The target is a DUF6266 family protein from Pedobacter panaciterrae, possibly a single domain of it: MVYSRGHVVTPDGIQISSAEGKITFTWLPQKQSTYCQFTDLASFLVYNPEKERAVISQGKVNRYAQNFAMEIPADHLGDTVHYYISFASANGKLQGDSLYVGEKRWGNALYFAIYGRKKH

The starting design is an 87-residue minibinder: QNPPEDILVSILLKLVKKLRKIAKKQGASPEIYKALDFLERKVKERDGRMIGYADKALKAAYDEGLDLGKDIRVSIDGITLIINLLN

Here is the predicted structure of the unmutated complex.
């Protein structure tokens, strides 16, 4: 397997949680550097293999936001969904590596590859 | 259970296939085909930047005015796409 060559820094401490039909990505603050800018734009890929459906959301938030919430379709209830994130520089010239955040069964229990949470 | 990279590769190859069908049907510019060929190559070689390259191809298709249809839905404030990967 060929390793990635993306210079834009991947998020630190990436987590996912869910409540009330939304999934929220959160990540930790990172110091600015040549390849880590507050203005780097996030791209999220959310994949449901049971429905063969992907949701890609790009350019809505930057690294400085440290969070992003998106709606998950109601017909995903009970399905296991996979989550990915990447950053790119604001001018689009530099791409970061794609990071697998984890998988989560939607609506009934939270399963994280990194962290887990319950809805309250 | 497939490794997370294998899942992502499969997703993005299906996206390439779907975007090529759209490009052919709507008479896309050579730039779109070049972007899709590049994306496919990077996905097959498991380049870690593959989501970023997919984002570029999708934005190029959107900016050219291709109708991405009900299978790919786009919002103006950055791109949010719901992609039905069924044929």
């Amino acid at each position: 397997m060929v390793y990635s060559r993306g210079h834009v820094v991947t998020p630190d401490g990436i987590q996912i949680s869910s409540a009330e039909g939304k999934i929220t990505f959160t990540w930790l603050p990172q110091k600015q550097s040549t390849y880590c800018q507050f203005t780097d734009l996030a791209s999220f890929l959310v994949y449901n293999p049971e429905k063969e459906r992907a949701v890609i959301s790009q350019g809505k938030v930057n690294r400085y936001a440290q969070n992003f919430a998106m709606e998950i379709p109601a017909d995903h209830l009970g399905d296991t969904v996979h989550y990915y994130i990447s950053f790119a520089s604001a001018n689009g010239k530099l791409q970061g590596d794609s990071l697998y955040v984890g998988e989560k069964r939607w609506g009934n229990a939270l399963y994280f590859a990194i962290y887990g949470r319950k809805k309250h | 259970q497939n490794p997370p990279e294998d899942i992502l590769v499969s997703i993005l190859l299906k996206l390439v296939k779907k975007l090529r069908k759209i490009a052919k049907k709507q008479g896309a510019s050579p730039e779109i085909y070049k972007a899709l060929d590049f994306l496919e190559r990077k996905v097959k070689e498991r380049d870690g930047r593959m989501i970023g390259y997919a984002d570029k191809a999708l934005k190029a298709a959107y900016d050219e005015g291709l109708d991405l249809g009900k299978d790919i839905r786009v919002s103006i404030d950055g791109i949010t796409l719901i992609i039905n990967l069924l044929n």

The site is a set of target β-strands and their adjoining loops. The binder's first helix rests on target L45, Y47, H82, Y84 and Y100. Its third helix and the preceding loop reach target S43, Q58, Q95 and S98, while its second strand lies along target V55 and I56.

All structures and outcomes here come from computation rather than measurement. Each candidate is compared with the parent sequence, meaning the best design so far. Residues belong to the binder unless marked as the target's.

## Candidate 1: R46F+N84S

The prediction for R46F+N84S is reduced affinity. Loop position 46 makes no stable target contact as either residue. N84 grazes target R53, and serine grazes target E52 and R53. Elsewhere, I7 loses target H82 and Y53 loses target Q95, so the cost may be indirect. Neither change is kept.

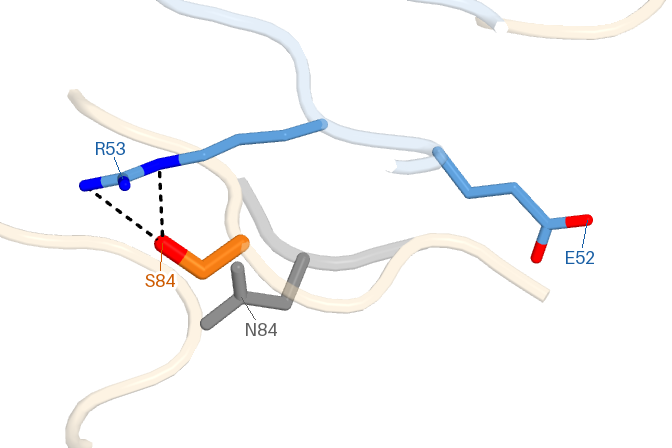
N84S near target E52 and R53, with the old side chain gray, the new one orange and target residues blue. Only one of the repeated predictions is pictured each time, with dashes for its possible hydrogen bonds; only those that persist from model to model count as bonds in the text.

## Candidate 2: L81Y

In the L81Y variant, predicted binding is far weaker than in the parent sequence. L81, on the second strand, lies against target I56, whereas the tyrosine variant cannot be placed reliably. A polar hydroxyl may be unwelcome beside this nonpolar residue, though no dependable structure confirms that. The change is dropped.

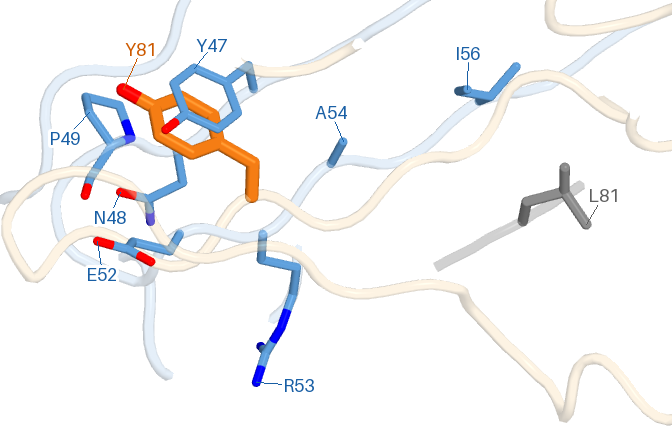
L81Y laid onto the parent's pose, near target Y47, E52, A54 and I56.

## Candidate 3: L12K+G78S

After L12K+G78S, the binder is expected to bind much more loosely. L12 in the first helix only brushes target L45, and loop residue G78 has no lasting contact. The variant has no trustworthy docked arrangement. Lysine might disturb hydrophobic packing, or serine might restrict a turn that needs glycine. Both are discarded.

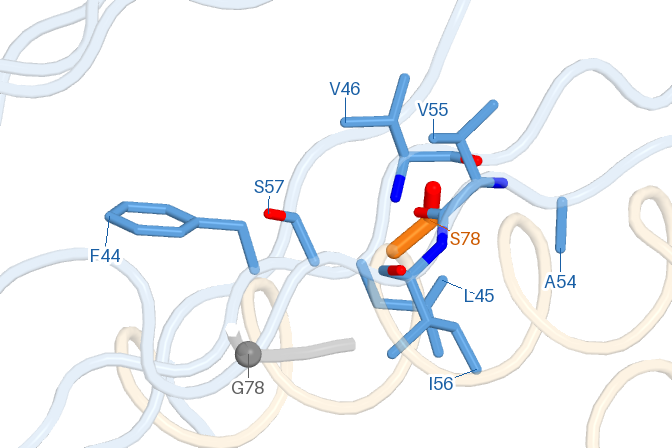
G78S laid onto the parent's pose, with target F44 to V46 and A54 to S57.

## Candidate 4: D55A+L86K

I read D55A+L86K as a predicted gain for binding. In the third helix, alanine gives up the hydrogen bond from D55 to target S43 but still touches target Q58. At the C-terminus, lysine lies against target E52, as leucine did. I79 gains contact with target K60, while D47 comes close to the similarly charged target D97.

Alanine may avoid the cost of partly burying a carboxylate, and lysine may suit its acidic neighbour, but their contributions cannot be separated. This becomes the parent sequence.

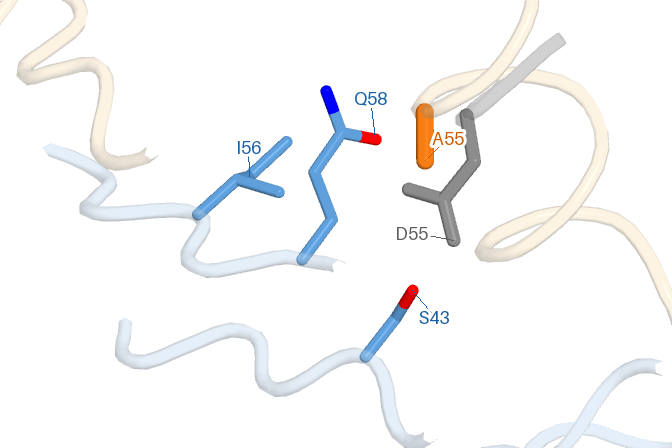
D55A with target S43, I56 and Q58.

## Candidate 5: L85R

Against the parent sequence, L85R is predicted to lose heavily on binding. L85, just beyond the second strand, nestles against target Y47 and E52 and shares a backbone hydrogen bond with the latter. With arginine, no convincing complex emerges. A long, charged side chain probably fits poorly where leucine covers an aromatic ring, and L85 stays.

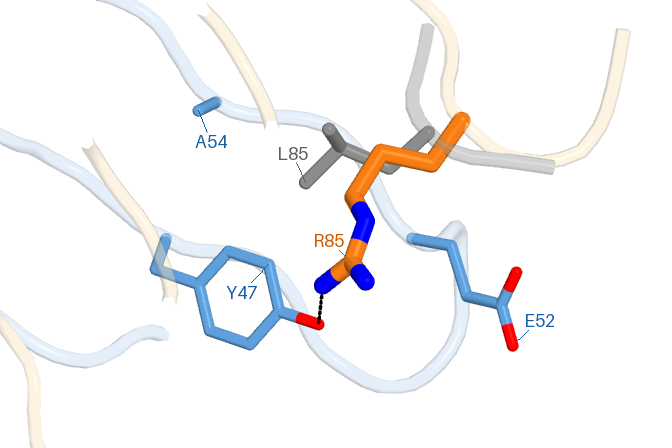
L85R with target Y47, E52 and A54.

## Candidate 6: L81F+I82T

The computed verdict on L81F+I82T is strongly affinity-enhancing. Both strand positions keep their contacts: the backbone at 81 hydrogen-bonds to that of target I56, and residue 82 lies against target R53 and V55. Elsewhere, L58 gains packing with target I56, and K14 loses a salt bridge to target E52.

These small shifts do not readily explain so large a gain. Phenylalanine offers tyrosine's ring without its hydroxyl and may improve local packing. Threonine keeps the β-branching that favors strands while being more polar beside the target's arginine. Both changes are carried forward.

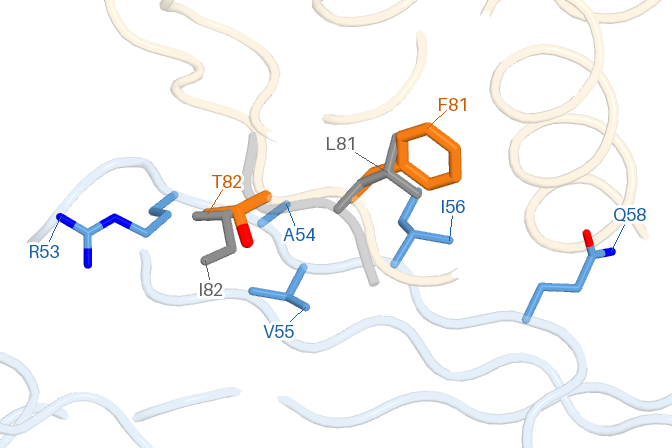
L81F+I82T with target R53 to I56 and Q58.

## Candidate 7: I11Q+F81M

With I11Q+F81M, the modelled hold on the target is much weaker than the parent's. I11 in the first helix rests on target Y47, and F81 pairs its backbone with target I56. The variant's position is too uncertain to assign contacts. A polar amide on the hydrophobic helix face could be responsible, as could the loss of the rigid ring at 81. The parent sequence stands.

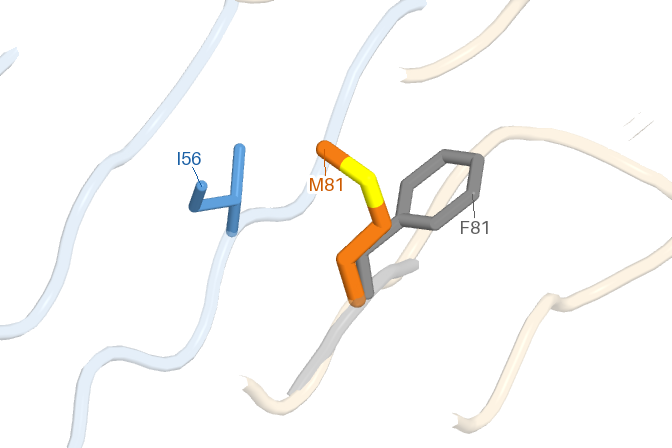
F81M beside target I56.

## Candidate 8: K34R+I83Q

After K34R+I83Q, far looser binding is predicted. Position 34, in the second helix, has no consistent target contact before or after. Q83 preserves the strand's backbone hydrogen bond to target A54 but loses isoleucine's packing against target I56. Target K60 loses its salt bridge with D77 and its contact with I79, gaining a hydrogen bond from T80, while I11 picks up target L45.

The likeliest inference is that backbone pairing at 83 needs support from a nonpolar side chain. Neither change is retained.

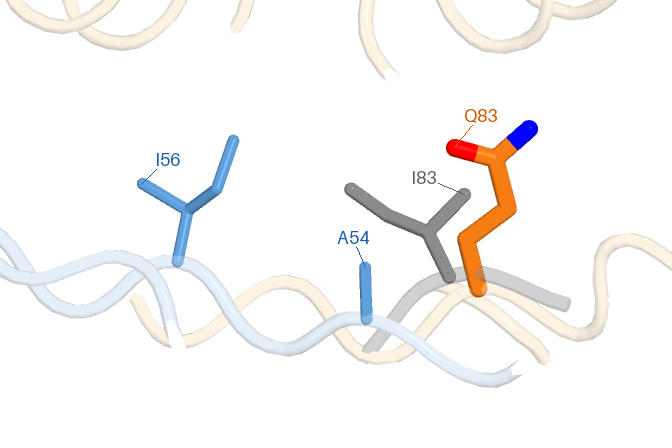
I83Q with target A54 and I56.

## Candidate 9: F38L+I51T

As I see the prediction, F38L+I51T is a non-event for binding. Position 38 in the second helix stays off the interface. I51, in the third, touches target L45, Y84 and S98. Threonine loses target Y84 but keeps the other two and still hydrogen-bonds to target S98. Y53 also loses target Q95. New contacts, from I11 to target L45 and a salt bridge from K14 to target E52, may compensate. The parent sequence is unchanged.

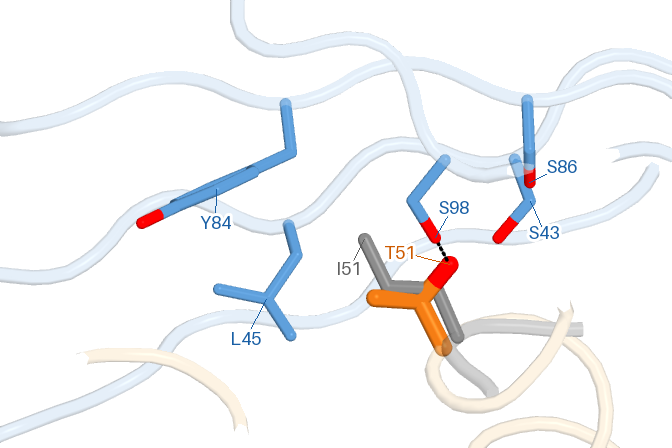
I51T with target S43, L45, Y84, S86 and S98.

## Candidate 10: D77E+I83L

Against the parent sequence, D77E+I83L roughly ties on predicted binding. Lengthening the acidic loop residue at 77 removes its salt bridge to target K60, while K14 gains one with target E52. L83 keeps the backbone bond to target A54 and packs against both target A54 and I56. The contrast with glutamine suggests that hydrophobicity matters more than exact shape at 83. The pair is not adopted.

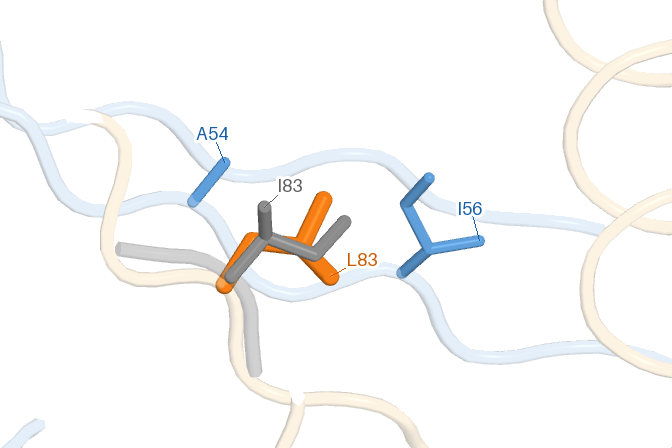
I83L with target A54 and I56.

## Candidate 11: I7M

I7M earns a prediction of enhanced affinity. In the first helix, isoleucine contacts target Y47 and H82. Methionine keeps both and also reaches target Y84. Its longer, flexible chain and polarizable sulfur generally suit aromatic rings, which plausibly explains the improvement. With only one change made, the credit belongs to M7, and it joins the parent sequence.

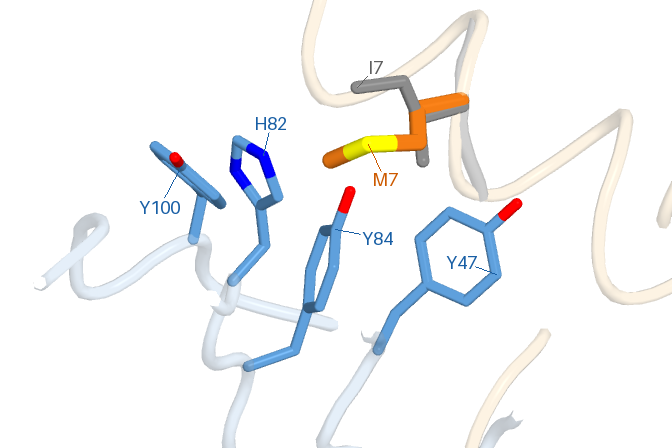
I7M among target Y47, H82, Y84 and Y100.

## Candidate 12: A54T

In the A54T variant, computed binding is about as strong as in the parent sequence. Binder position 54, in the third helix, only skims target I56 as either residue. I83 gains packing with target A54, and D47 is no longer close to target D97, without an evident net benefit. There seems to be room for a slightly larger side chain, but alanine stays.

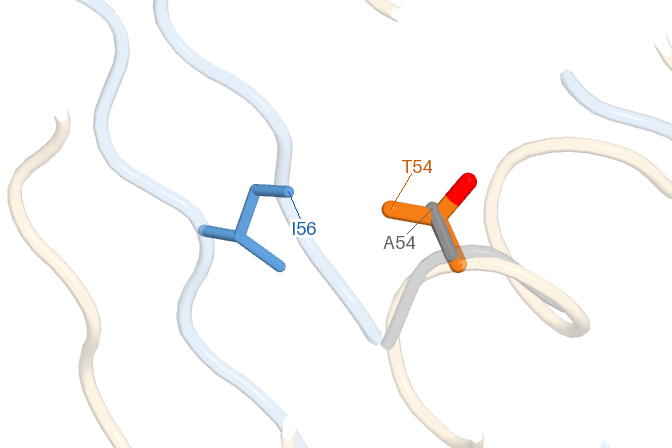
Binder A54T beside target I56.

## Candidate 13: R49A+K86L

After R49A+K86L, the binder is expected to bind more loosely. Loop residue R49 touches target G6 and Q95, while alanine reaches only the latter. Restoring leucine at 86 preserves contact with target E52. I51 loses its backbone hydrogen bond to target S98, and D47 moves away from target D97.

Trimming the arginine may loosen this loop, though losing the positive charge at 86 could also contribute. Both changes are set aside.

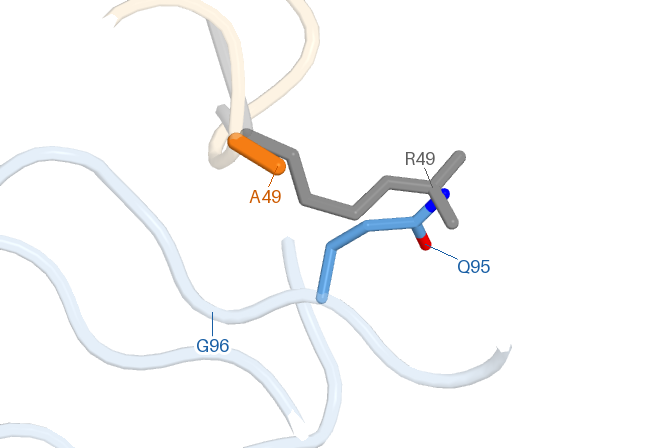
R49A with target Q95 and G96, the parent binder laid onto the new pose.

## Candidate 14: I11V

To my eye, I11V makes little difference to predicted binding. Valine, one carbon smaller, keeps target Y47 but no longer reaches target L45. L8, a helical turn away, now contacts that leucine and may make up the difference. The parent sequence retains isoleucine.

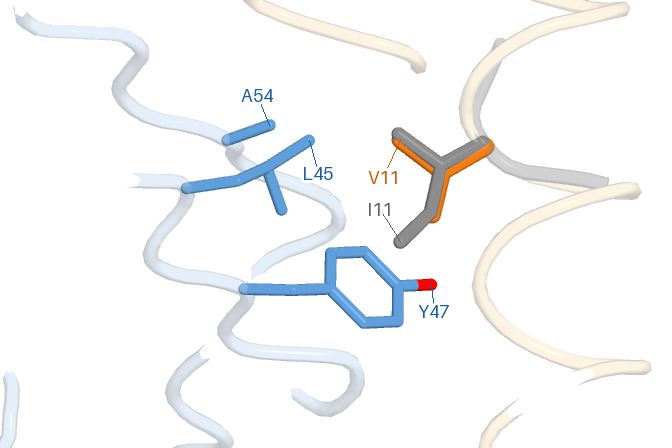
I11V with target L45, Y47 and A54.

## Candidate 15: K86D

Compared with the parent sequence, K86D comes out about level on modelled binding. Both residues lie against target E52. Reversing the charge beside a glutamate might seem costly, but a chain end is often mobile and solvated, which could blunt repulsion. The result suggests that the charge at 86 was not the main factor in either earlier pair. K86 remains.

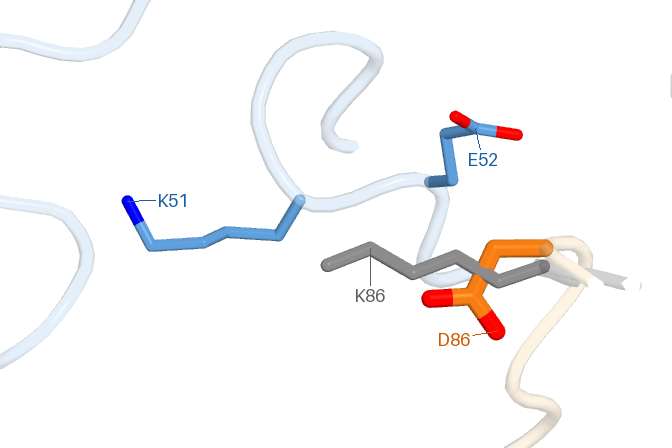
K86D with target K51 and E52.

## Candidate 16: I11F+A54Y

The computed label for I11F+A54Y is strongly affinity-reducing. F11 keeps target Y47 but exchanges target L45 for target A54. Y54 presses against target I56, which alanine only skimmed. M7 gains target P49 and N84 gains target R53, but L58 loses target I56, and T82 loses target R53 and V55.

One or both rings may crowd the interface and displace existing packing, so new contacts need not mean a better fit. The pair is rejected.

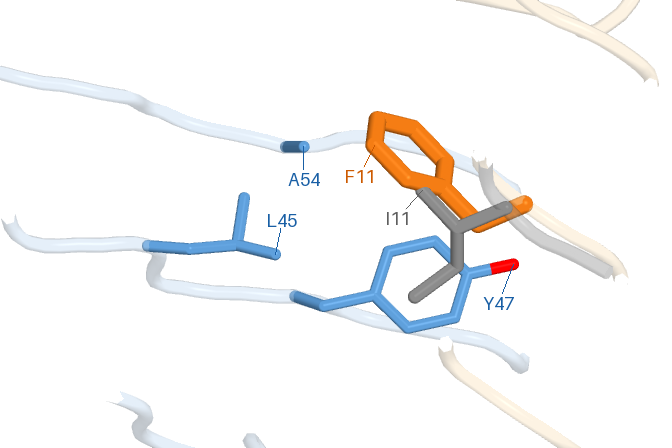
I11F with target L45, Y47 and A54.

## Candidate 17: P4F+Y53Q

In the P4F+Y53Q variant, predicted binding is far weaker than in the parent sequence. P4, early in the first helix, lies against target Y100 and forms a backbone hydrogen bond to target Y84. Phenylalanine replaces both interactions with packing against target Y84. In the third helix, Q53 loses tyrosine's contact with target Q95.

The binder also shifts, separating M7 from target H82, L8 from target Y84 and D47 from target D97. The bulky ring may unseat the first helix, although Y53Q could share the blame. Neither change is kept.

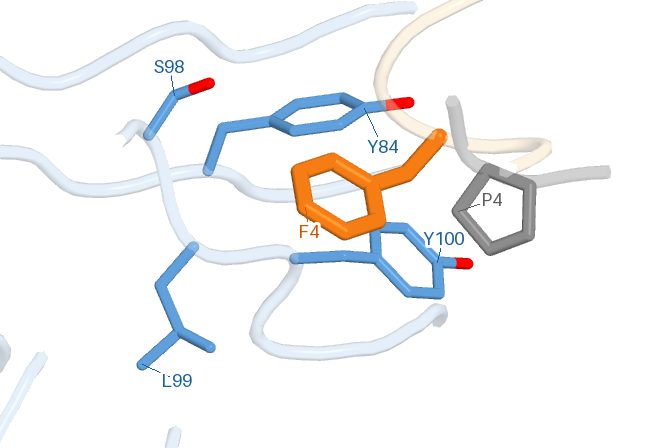
P4F with target Y84, S98, L99 and Y100.

## The resulting design

The best design is candidate 11, which carries I7M+D55A+L81F+I82T+L86K and is predicted to bind far better than the start, with a confidently modelled interface: QNPPEDMLVSILLKLVKKLRKIAKKQGASPEIYKALDFLERKVKERDGRMIGYAAKALKAAYDEGLDLGKDIRVSIDGITFTINLKN

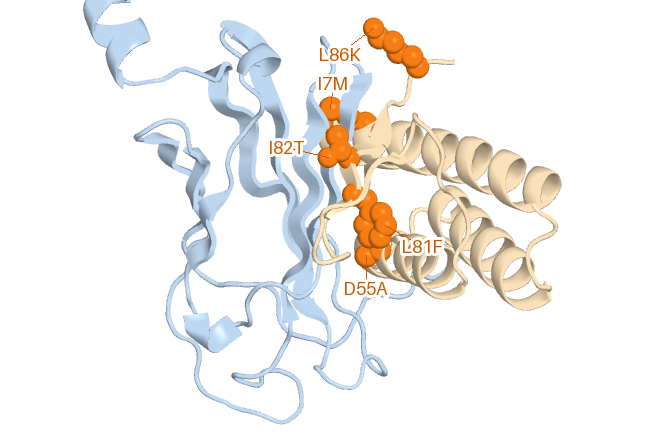
The final complex, with the target pale blue, the binder pale orange and side chains that differ from the start as orange spheres.

## What this target wants

The predictions favor a first helix that fits nonpolar side chains against target L45, Y47, H82, Y84 and Y100. That means compact proline at 4, methionine at 7, leucine at 8, and isoleucine or valine at 11. Candidates with phenylalanine at 4 or 11, or glutamine at 11, fare badly, though each carries a second change.

They also favor backbone pairing from binder positions 79, 81, 83 and 85 to target Q58, I56, A54 and E52, respectively. The preferred side chains are phenylalanine at 81 together with threonine at 82, isoleucine or leucine at 83, and leucine at 85. Avoid tyrosine at 81, arginine at 85 and probably glutamine at 83.

In the middle of the binder, the modelled interface relies on hydrogen bonds from G48 and I51 to target S98, and R49 appears worth keeping. Small residues seem to suit 54 and 55, with alanine at 55 tested only alongside L86K. The charge at 86 and the salt bridge at 77 appear less important, so the predictions favor preserving backbone pairing and well-fitted nonpolar contacts ahead of tuning these charges.